Interviewer: The target is Protein S100: TITDPGSESRASDSSYNSLADCTEAKVSSPTETERCIESLIAVFQKHAGRDGNNSKLSKAEFLIFMNTELGAFTKNQKDPGVLDRMMKKLDLNSDGQLDFQEFLNLIGGLAIACHESFVKSASSQK

The starting nanobody is: ELQLVESGGGLVQAGGSLTVSCAASGFFELFDDLGWSRQAPGKERELVAWIDFLGIPRYEDTVKGRFTISRDNAKNTLYLQMNSLKPEDTAMYYCAVYEYLGGYREYWGQGTQVTVSG

Structure prediction before any mutation:
Amino acid sequence: TITDPGSESRASDSSYNSLADCTEAKVSSPTETERCIESLIAVFQKHAGRDGNNSKLSKAEFLIFMNTELGAFTKNQKDPGVLDRMMKKLDLNSDGQLDFQEFLNLIGGLAIACHESFVKSASSQK
Amino acid sequence: ELQLVESGGGLVQAGGSLTVSCAASGFFELFDDLGWSRQAPGKERELVAWIDFLGIPRYEDTVKGRFTISRDNAKNTLYLQMNSLKPEDTAMYYCAVYEYLGGYREYWGQGTQVTVSG
């Protein structure tokens, strides 16, 4: 039963909820980067699998993710096809769904865009 | 690949207005920055206006309040409306697209000349 969850869980993952299989998940005081990784996994898992496959985002799940989690990044877009084209670009194996690696490519692209926007604003001479 | 063609440059008197356009051969994508840079003779190219990846217009300080960047998604076209032009605005104006998803890339047009007499 669940009466002794602590022997494995407490020893390896008292600070983490979703990284039990990762060596970093055994750290009791996660670093900021480790927390970021946990959060990305949790957000992916929150949205993936509503259509029966929890390892991938369907197109419907992707659209919900974009509009709820990244709504601030999409609210000023006035091109009705932009999300569909983005998903097709991210979907490297063309199976109509996004795996976690493809999801991270989206996150990486967004991170680069944010960083370059900061650089442009801070420099103004470049 | 994405091709950009600027138009609408010309000669205008100081205090006047001019709009330059940039037609793209394909769609502008999410997370792209869309911008206008200018290069005066003997000077380095400088970014003067851009629509950031959030869709928010941004401006270099020397043009803020005088220039307005906008886009028409149906035409895949980027615009720069330039008001209260000064002789210092004389430059070749280049359209650029900064693509971040799938690796960093820059696409540039050939430029359109804006000359402000005064």

Where does it sit?

Designer: On a mostly helical surface, where the target's hydrophobic Phe73, Met86 and Leu110 are accompanied by charged Arg85, Lys89, Glu116 and Lys120. Numbering runs sequentially along each chain, without an antibody scheme. Every structure and binding verdict here is computed, not measured.

Interviewer: Is D52E with Y100V a gain-of-affinity pair?

Designer: No, predicted affinity falls. Binder Asp52 in CDR2 only grazes target Ser117, while Tyr100 in CDR3 lies against target Ile112, Ala113 and Glu116 and hydrogen-bonds to Lys120. Valine may be too short to substitute, but this design has no reliable pose, and neither change is isolated.

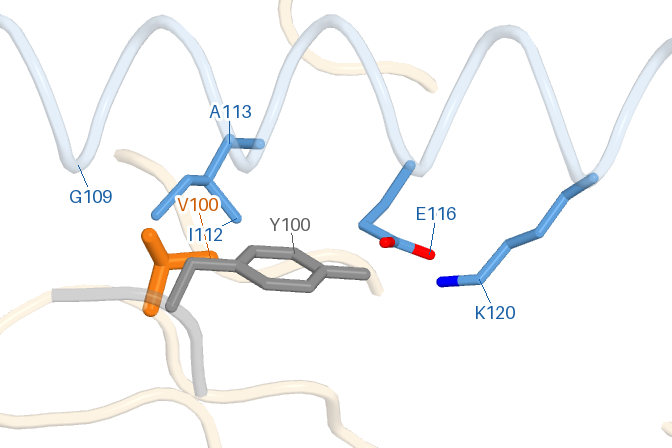
Y100V near target Ile112, Glu116 and Lys120, with the old side chain gray, the new orange and target residues blue. Throughout, dashed lines are the polar contacts of just the one model drawn; some don't hold up in repeat predictions, and the text doesn't count them.

Interviewer: Should I prioritize R58T?

Designer: Yes, predicted binding rises, making this the running best. In CDR2, arginine has no steady contact, whereas threonine rests on target Lys120, and binder Asp52 gains a hydrogen bond to target Ser117. Removing a positive charge near Lys120 may help, although that lysine loses contacts with binder Asp33, Tyr98 and Tyr100.

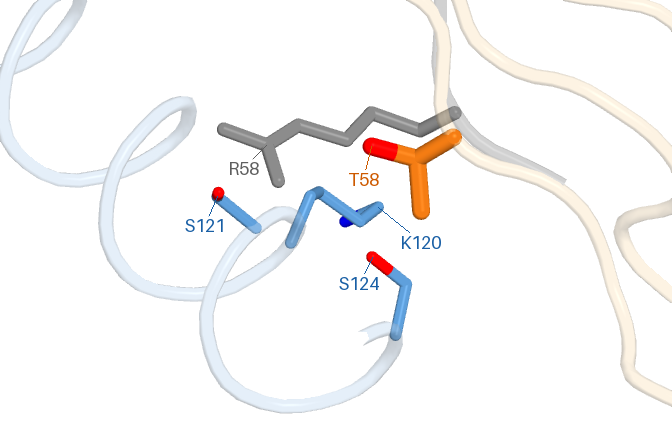
R58T near target Lys120 and Ser124, with the old binder laid onto the new pose.

Interviewer: Does L101R weaken binding?

Designer: Yes, sharply, in the prediction. This CDR3 leucine nestles against target Met86, Lys89, Leu90 and Leu106. Arginine yields no dependable pose; its charge probably suits neither the greasy patch nor the lysine.

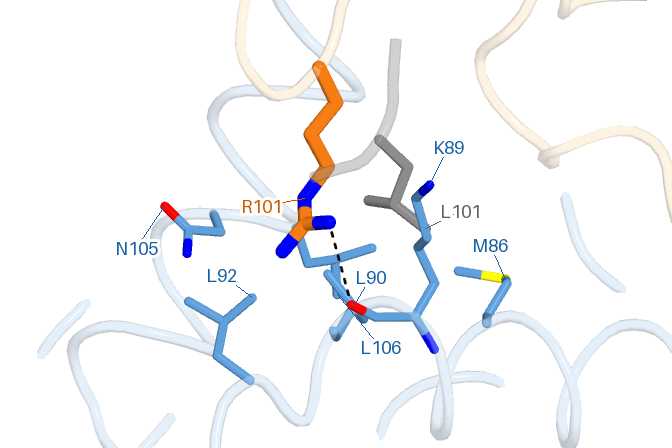
L101R near target Met86, Lys89, Leu90 and Leu106.

Interviewer: Do E29Y and Y100T make a weaker binder?

Designer: Yes, predicted to be far weaker, with no trustworthy pose. Binder Glu29 in CDR1 forms a salt bridge with target Arg85, and binder Tyr100 covers the target helix around Ile112. Losing either the charge or the ring could be responsible.

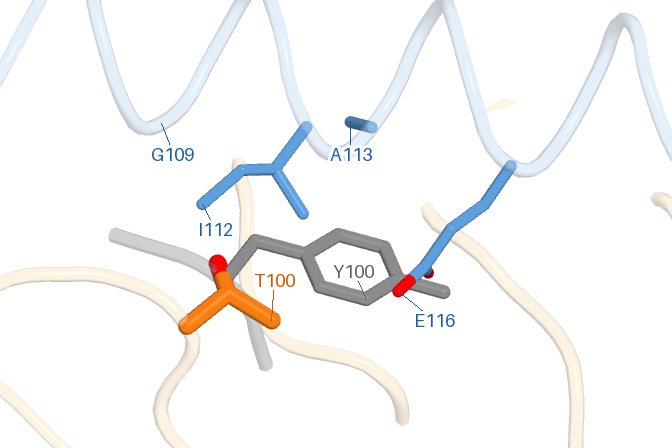
Y100T near target Gly109, Ile112, Ala113 and Glu116.

Interviewer: Could F31L cost the binder some grip?

Designer: No, the modelled grip tightens, and the change carries forward. In CDR1, leucine keeps phenylalanine's contacts with target Met86, Gly109 and Leu110 but drops Leu106. A smaller hydrophobe may fit more comfortably, though the contacts alone don't explain the gain.

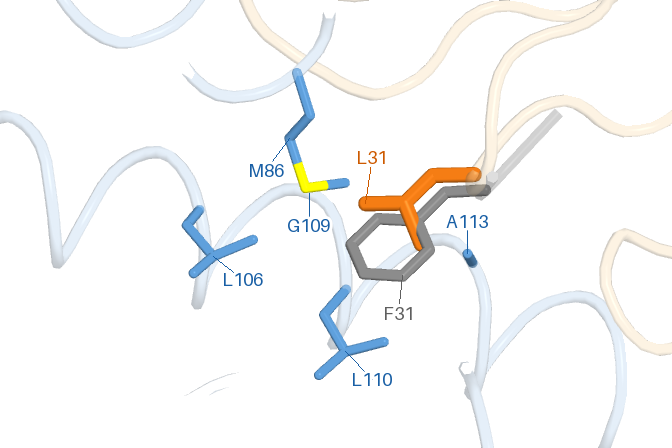
F31L near target Met86, Leu106, Gly109 and Leu110.

Interviewer: Is G102L with Y104R an upgrade or a downgrade?

Designer: A predicted upgrade, and both join the running best. Neither old CDR3 residue touches the target steadily. Now leucine meets target Lys89 and Asn105, while arginine lies against target Ile112 and forms a salt bridge with Glu116. Binder Glu29 also gains a bridge to target Lys89. Added packing and charge pairing plausibly help, but the credit can't be divided.

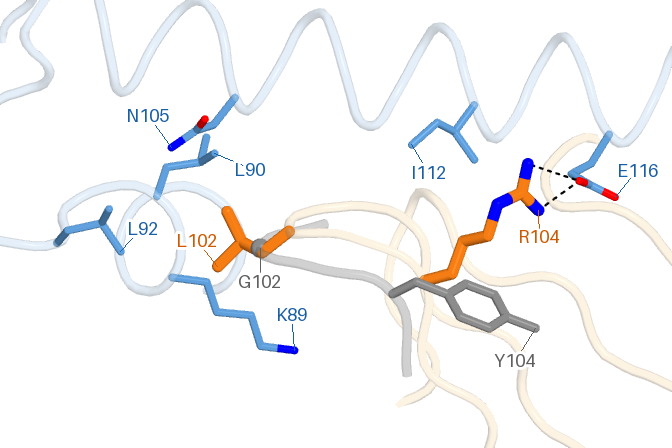
G102L and Y104R near target Lys89, Asn105, Ile112 and Glu116.

Interviewer: Does E29D with D33Q gain affinity?

Designer: No, computed affinity drops. Binder Glu29 bridges target Arg85 and Lys89; the shorter aspartate keeps only Lys89. Binder Asp33 merely brushes target Glu116, while glutamine hydrogen-bonds to the backbone of target Ala113. The lost reach may outweigh that new bond.

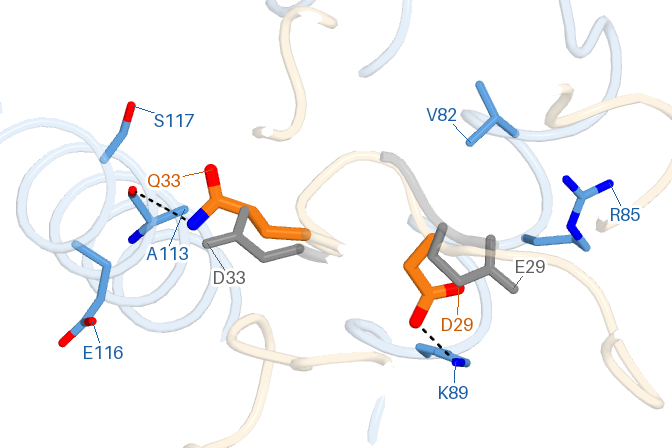
E29D and D33Q near target Arg85, Lys89, Ala113 and Glu116.

Interviewer: Should L30I be a priority?

Designer: No, predicted binding falls. This CDR1 leucine touches target Gln77 and Met86; isoleucine keeps both and adds Thr74. The contacts don't explain the loss, though branching nearer the backbone may fit less well.

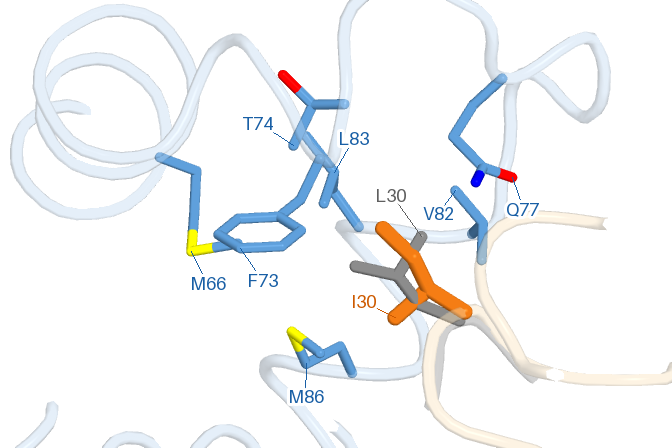
L30I near target Thr74, Gln77 and Met86.

Interviewer: Do L30K and L31N weaken binding?

Designer: Yes, the predicted loss is large. Both binder leucines lean on target Met86, and Leu31 also meets target Gly109, Leu110 and Ala113. The design can't be placed reliably, but burying charged or polar groups there is probably costly.

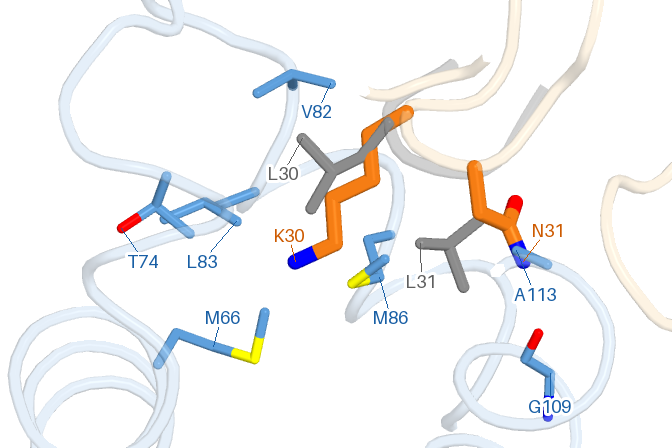
L30K and L31N near target Met86, Gly109 and Ala113, laid onto the earlier design's pose.

Interviewer: Does F53L make a weaker binder?

Designer: Yes, weaker as modelled. This CDR2 ring sits against target Phe73, Leu110, Ala113 and Cys114. Leucine misses Leu110, and binder Asp52 loses its hydrogen bond to target Ser117. Despite new contacts elsewhere, leucine seems to fill this pocket less well.

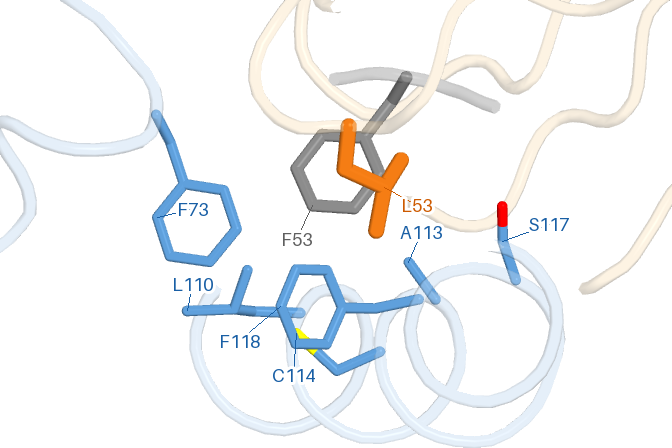
F53L near target Phe73, Leu110, Ala113 and Cys114.

Interviewer: Could F53M with R104G cost some grip?

Designer: Yes, the predicted grip loosens greatly. Methionine keeps phenylalanine's partners, but glycine gives up arginine's packing and its salt bridge to target Glu116. That suggests the arginine matters, although packing elsewhere also slips and methionine may share the blame.

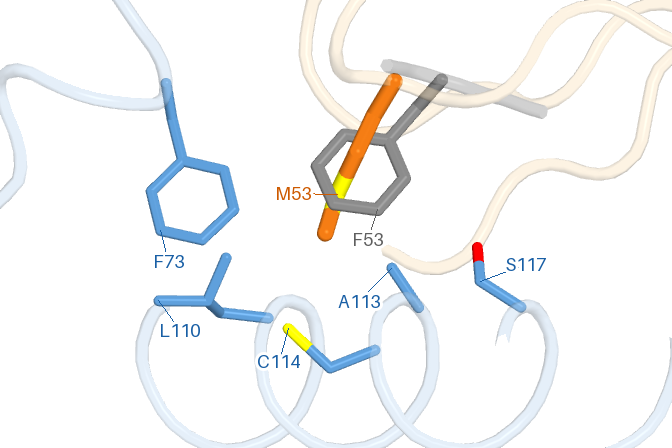
F53M near target Phe73, Leu110, Ala113 and Cys114.

Interviewer: Is E29Y alone an upgrade or a downgrade?

Designer: A large predicted downgrade. Tyrosine touches target Lys89, but glutamate's salt bridges to that lysine and Arg85 are gone. Bulk apparently can't replace negative charge here.

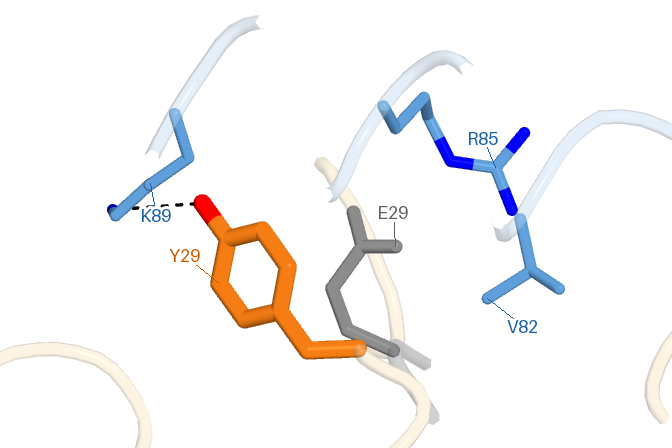
E29Y near target Val82, Arg85 and Lys89.

Interviewer: Is E29Y with L31I a gain-of-affinity pair?

Designer: No, expected affinity falls steeply, with no credible pose. The binder loses the acid facing target Arg85 and Lys89 and reshapes the side chain on target Met86. E29Y is so damaging alone that this says little about isoleucine.

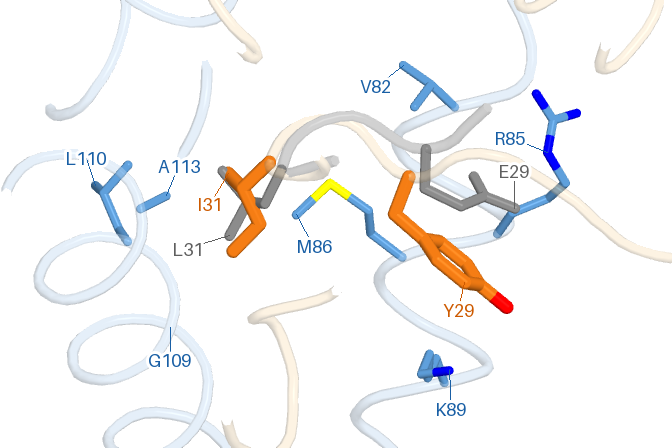
E29Y and L31I near target Arg85, Met86, Lys89 and Leu110.

Interviewer: Should I prioritize D52Y with T58W?

Designer: No, modelled binding falls. Tyrosine rests on target Ser117 and Lys120 but lacks aspartate's hydrogen bond to the serine. Binder Thr58 now only skims target Lys120 and Ser124, and tryptophan just skims Lys120. The lost bond may matter, but neither change is isolated.

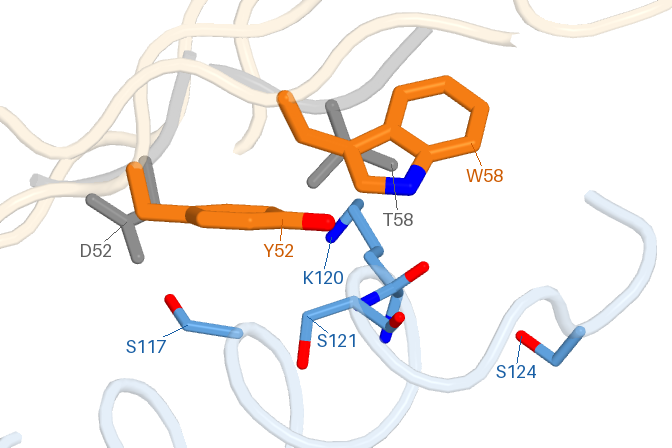
D52Y and T58W near target Ser117, Lys120 and Ser124.

Interviewer: Does F53Y weaken binding?

Designer: Yes, it is predicted to. Tyrosine keeps target Phe73, Ala113 and Cys114 but trades Leu110 for Ser117. Its hydroxyl may shift the ring away from Leu110, a contact that F53L also loses.

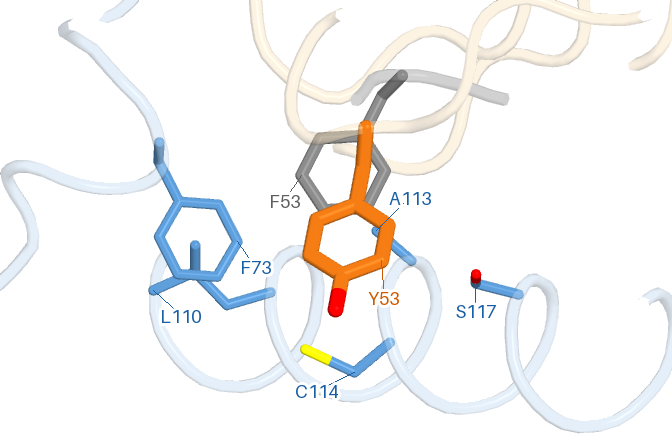
F53Y near target Phe73, Leu110 and Ser117.

Interviewer: Does Y100W make a weaker binder?

Designer: No, predicted binding is about the same, and the running best keeps tyrosine. Both side chains cover target Ile112, Ala113 and Glu116, so either aromatic face seems to serve.

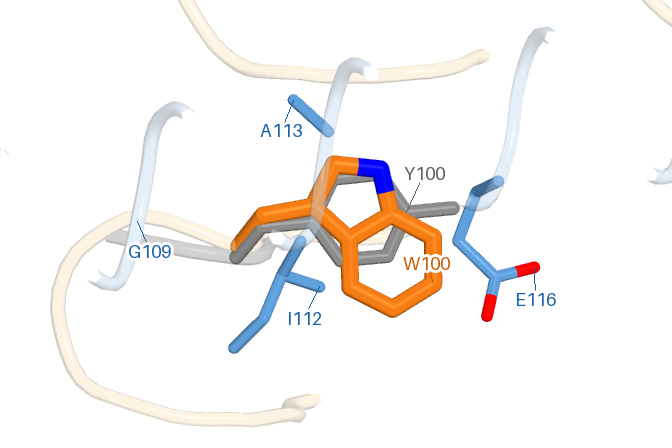
Y100W near target Ile112, Ala113 and Glu116.

Interviewer: Could F27D cost some grip?

Designer: Yes, the computed grip loosens greatly. This CDR1 phenylalanine lies against target Arg85. Aspartate could in principle pair with arginine, but no convincing pose emerges, suggesting that the ring's broad surface matters more.

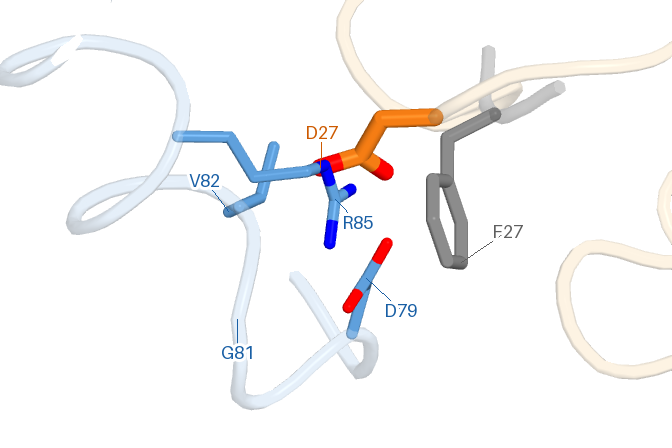
F27D near target Asp79, Val82 and Arg85, laid onto the earlier design's pose.

Interviewer: Which design is best overall?

Designer: The one carrying R58T, F31L, G102L and Y104R. Its predicted binding is far better than the start's, with moderate confidence in the modelled interface. Its sequence is: ELQLVESGGGLVQAGGSLTVSCAASGFFELLDDLGWSRQAPGKERELVAWIDFLGIPTYEDTVKGRFTISRDNAKNTLYLQMNSLKPEDTAMYYCAVYEYLLGRREYWGQGTQVTVSG

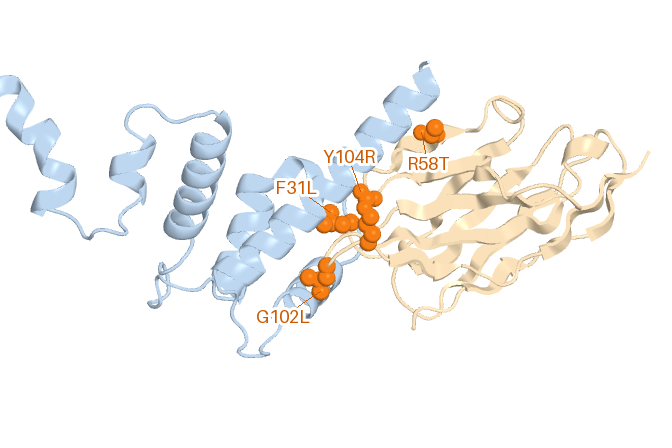
The final complex, with the target pale blue, the binder pale orange and side chains that differ from the start as orange spheres.

Interviewer: What does this target want from a binder?

Designer: The predictions favor a hydrophobic center: binder leucines at 30, 31 and 101 around target Met86, and binder Phe53 against target Phe73 and Leu110. They also favor rings at binder 27, facing target Arg85, and at 100, where tyrosine or tryptophan serves.

Around that center, they favor binder Glu29 reaching target Arg85 and Lys89, threonine over arginine at binder 58, and binder Leu102 and Arg104 together, the arginine pairing with target Glu116. Binder Asp52's bond to target Ser117 looks worth keeping, on less direct evidence.

They argue against putting charged or polar groups in the center, removing the charge at binder 29, or replacing binder Phe27 with an acid. Even conservative changes at binder 30 and 53 lower predicted binding.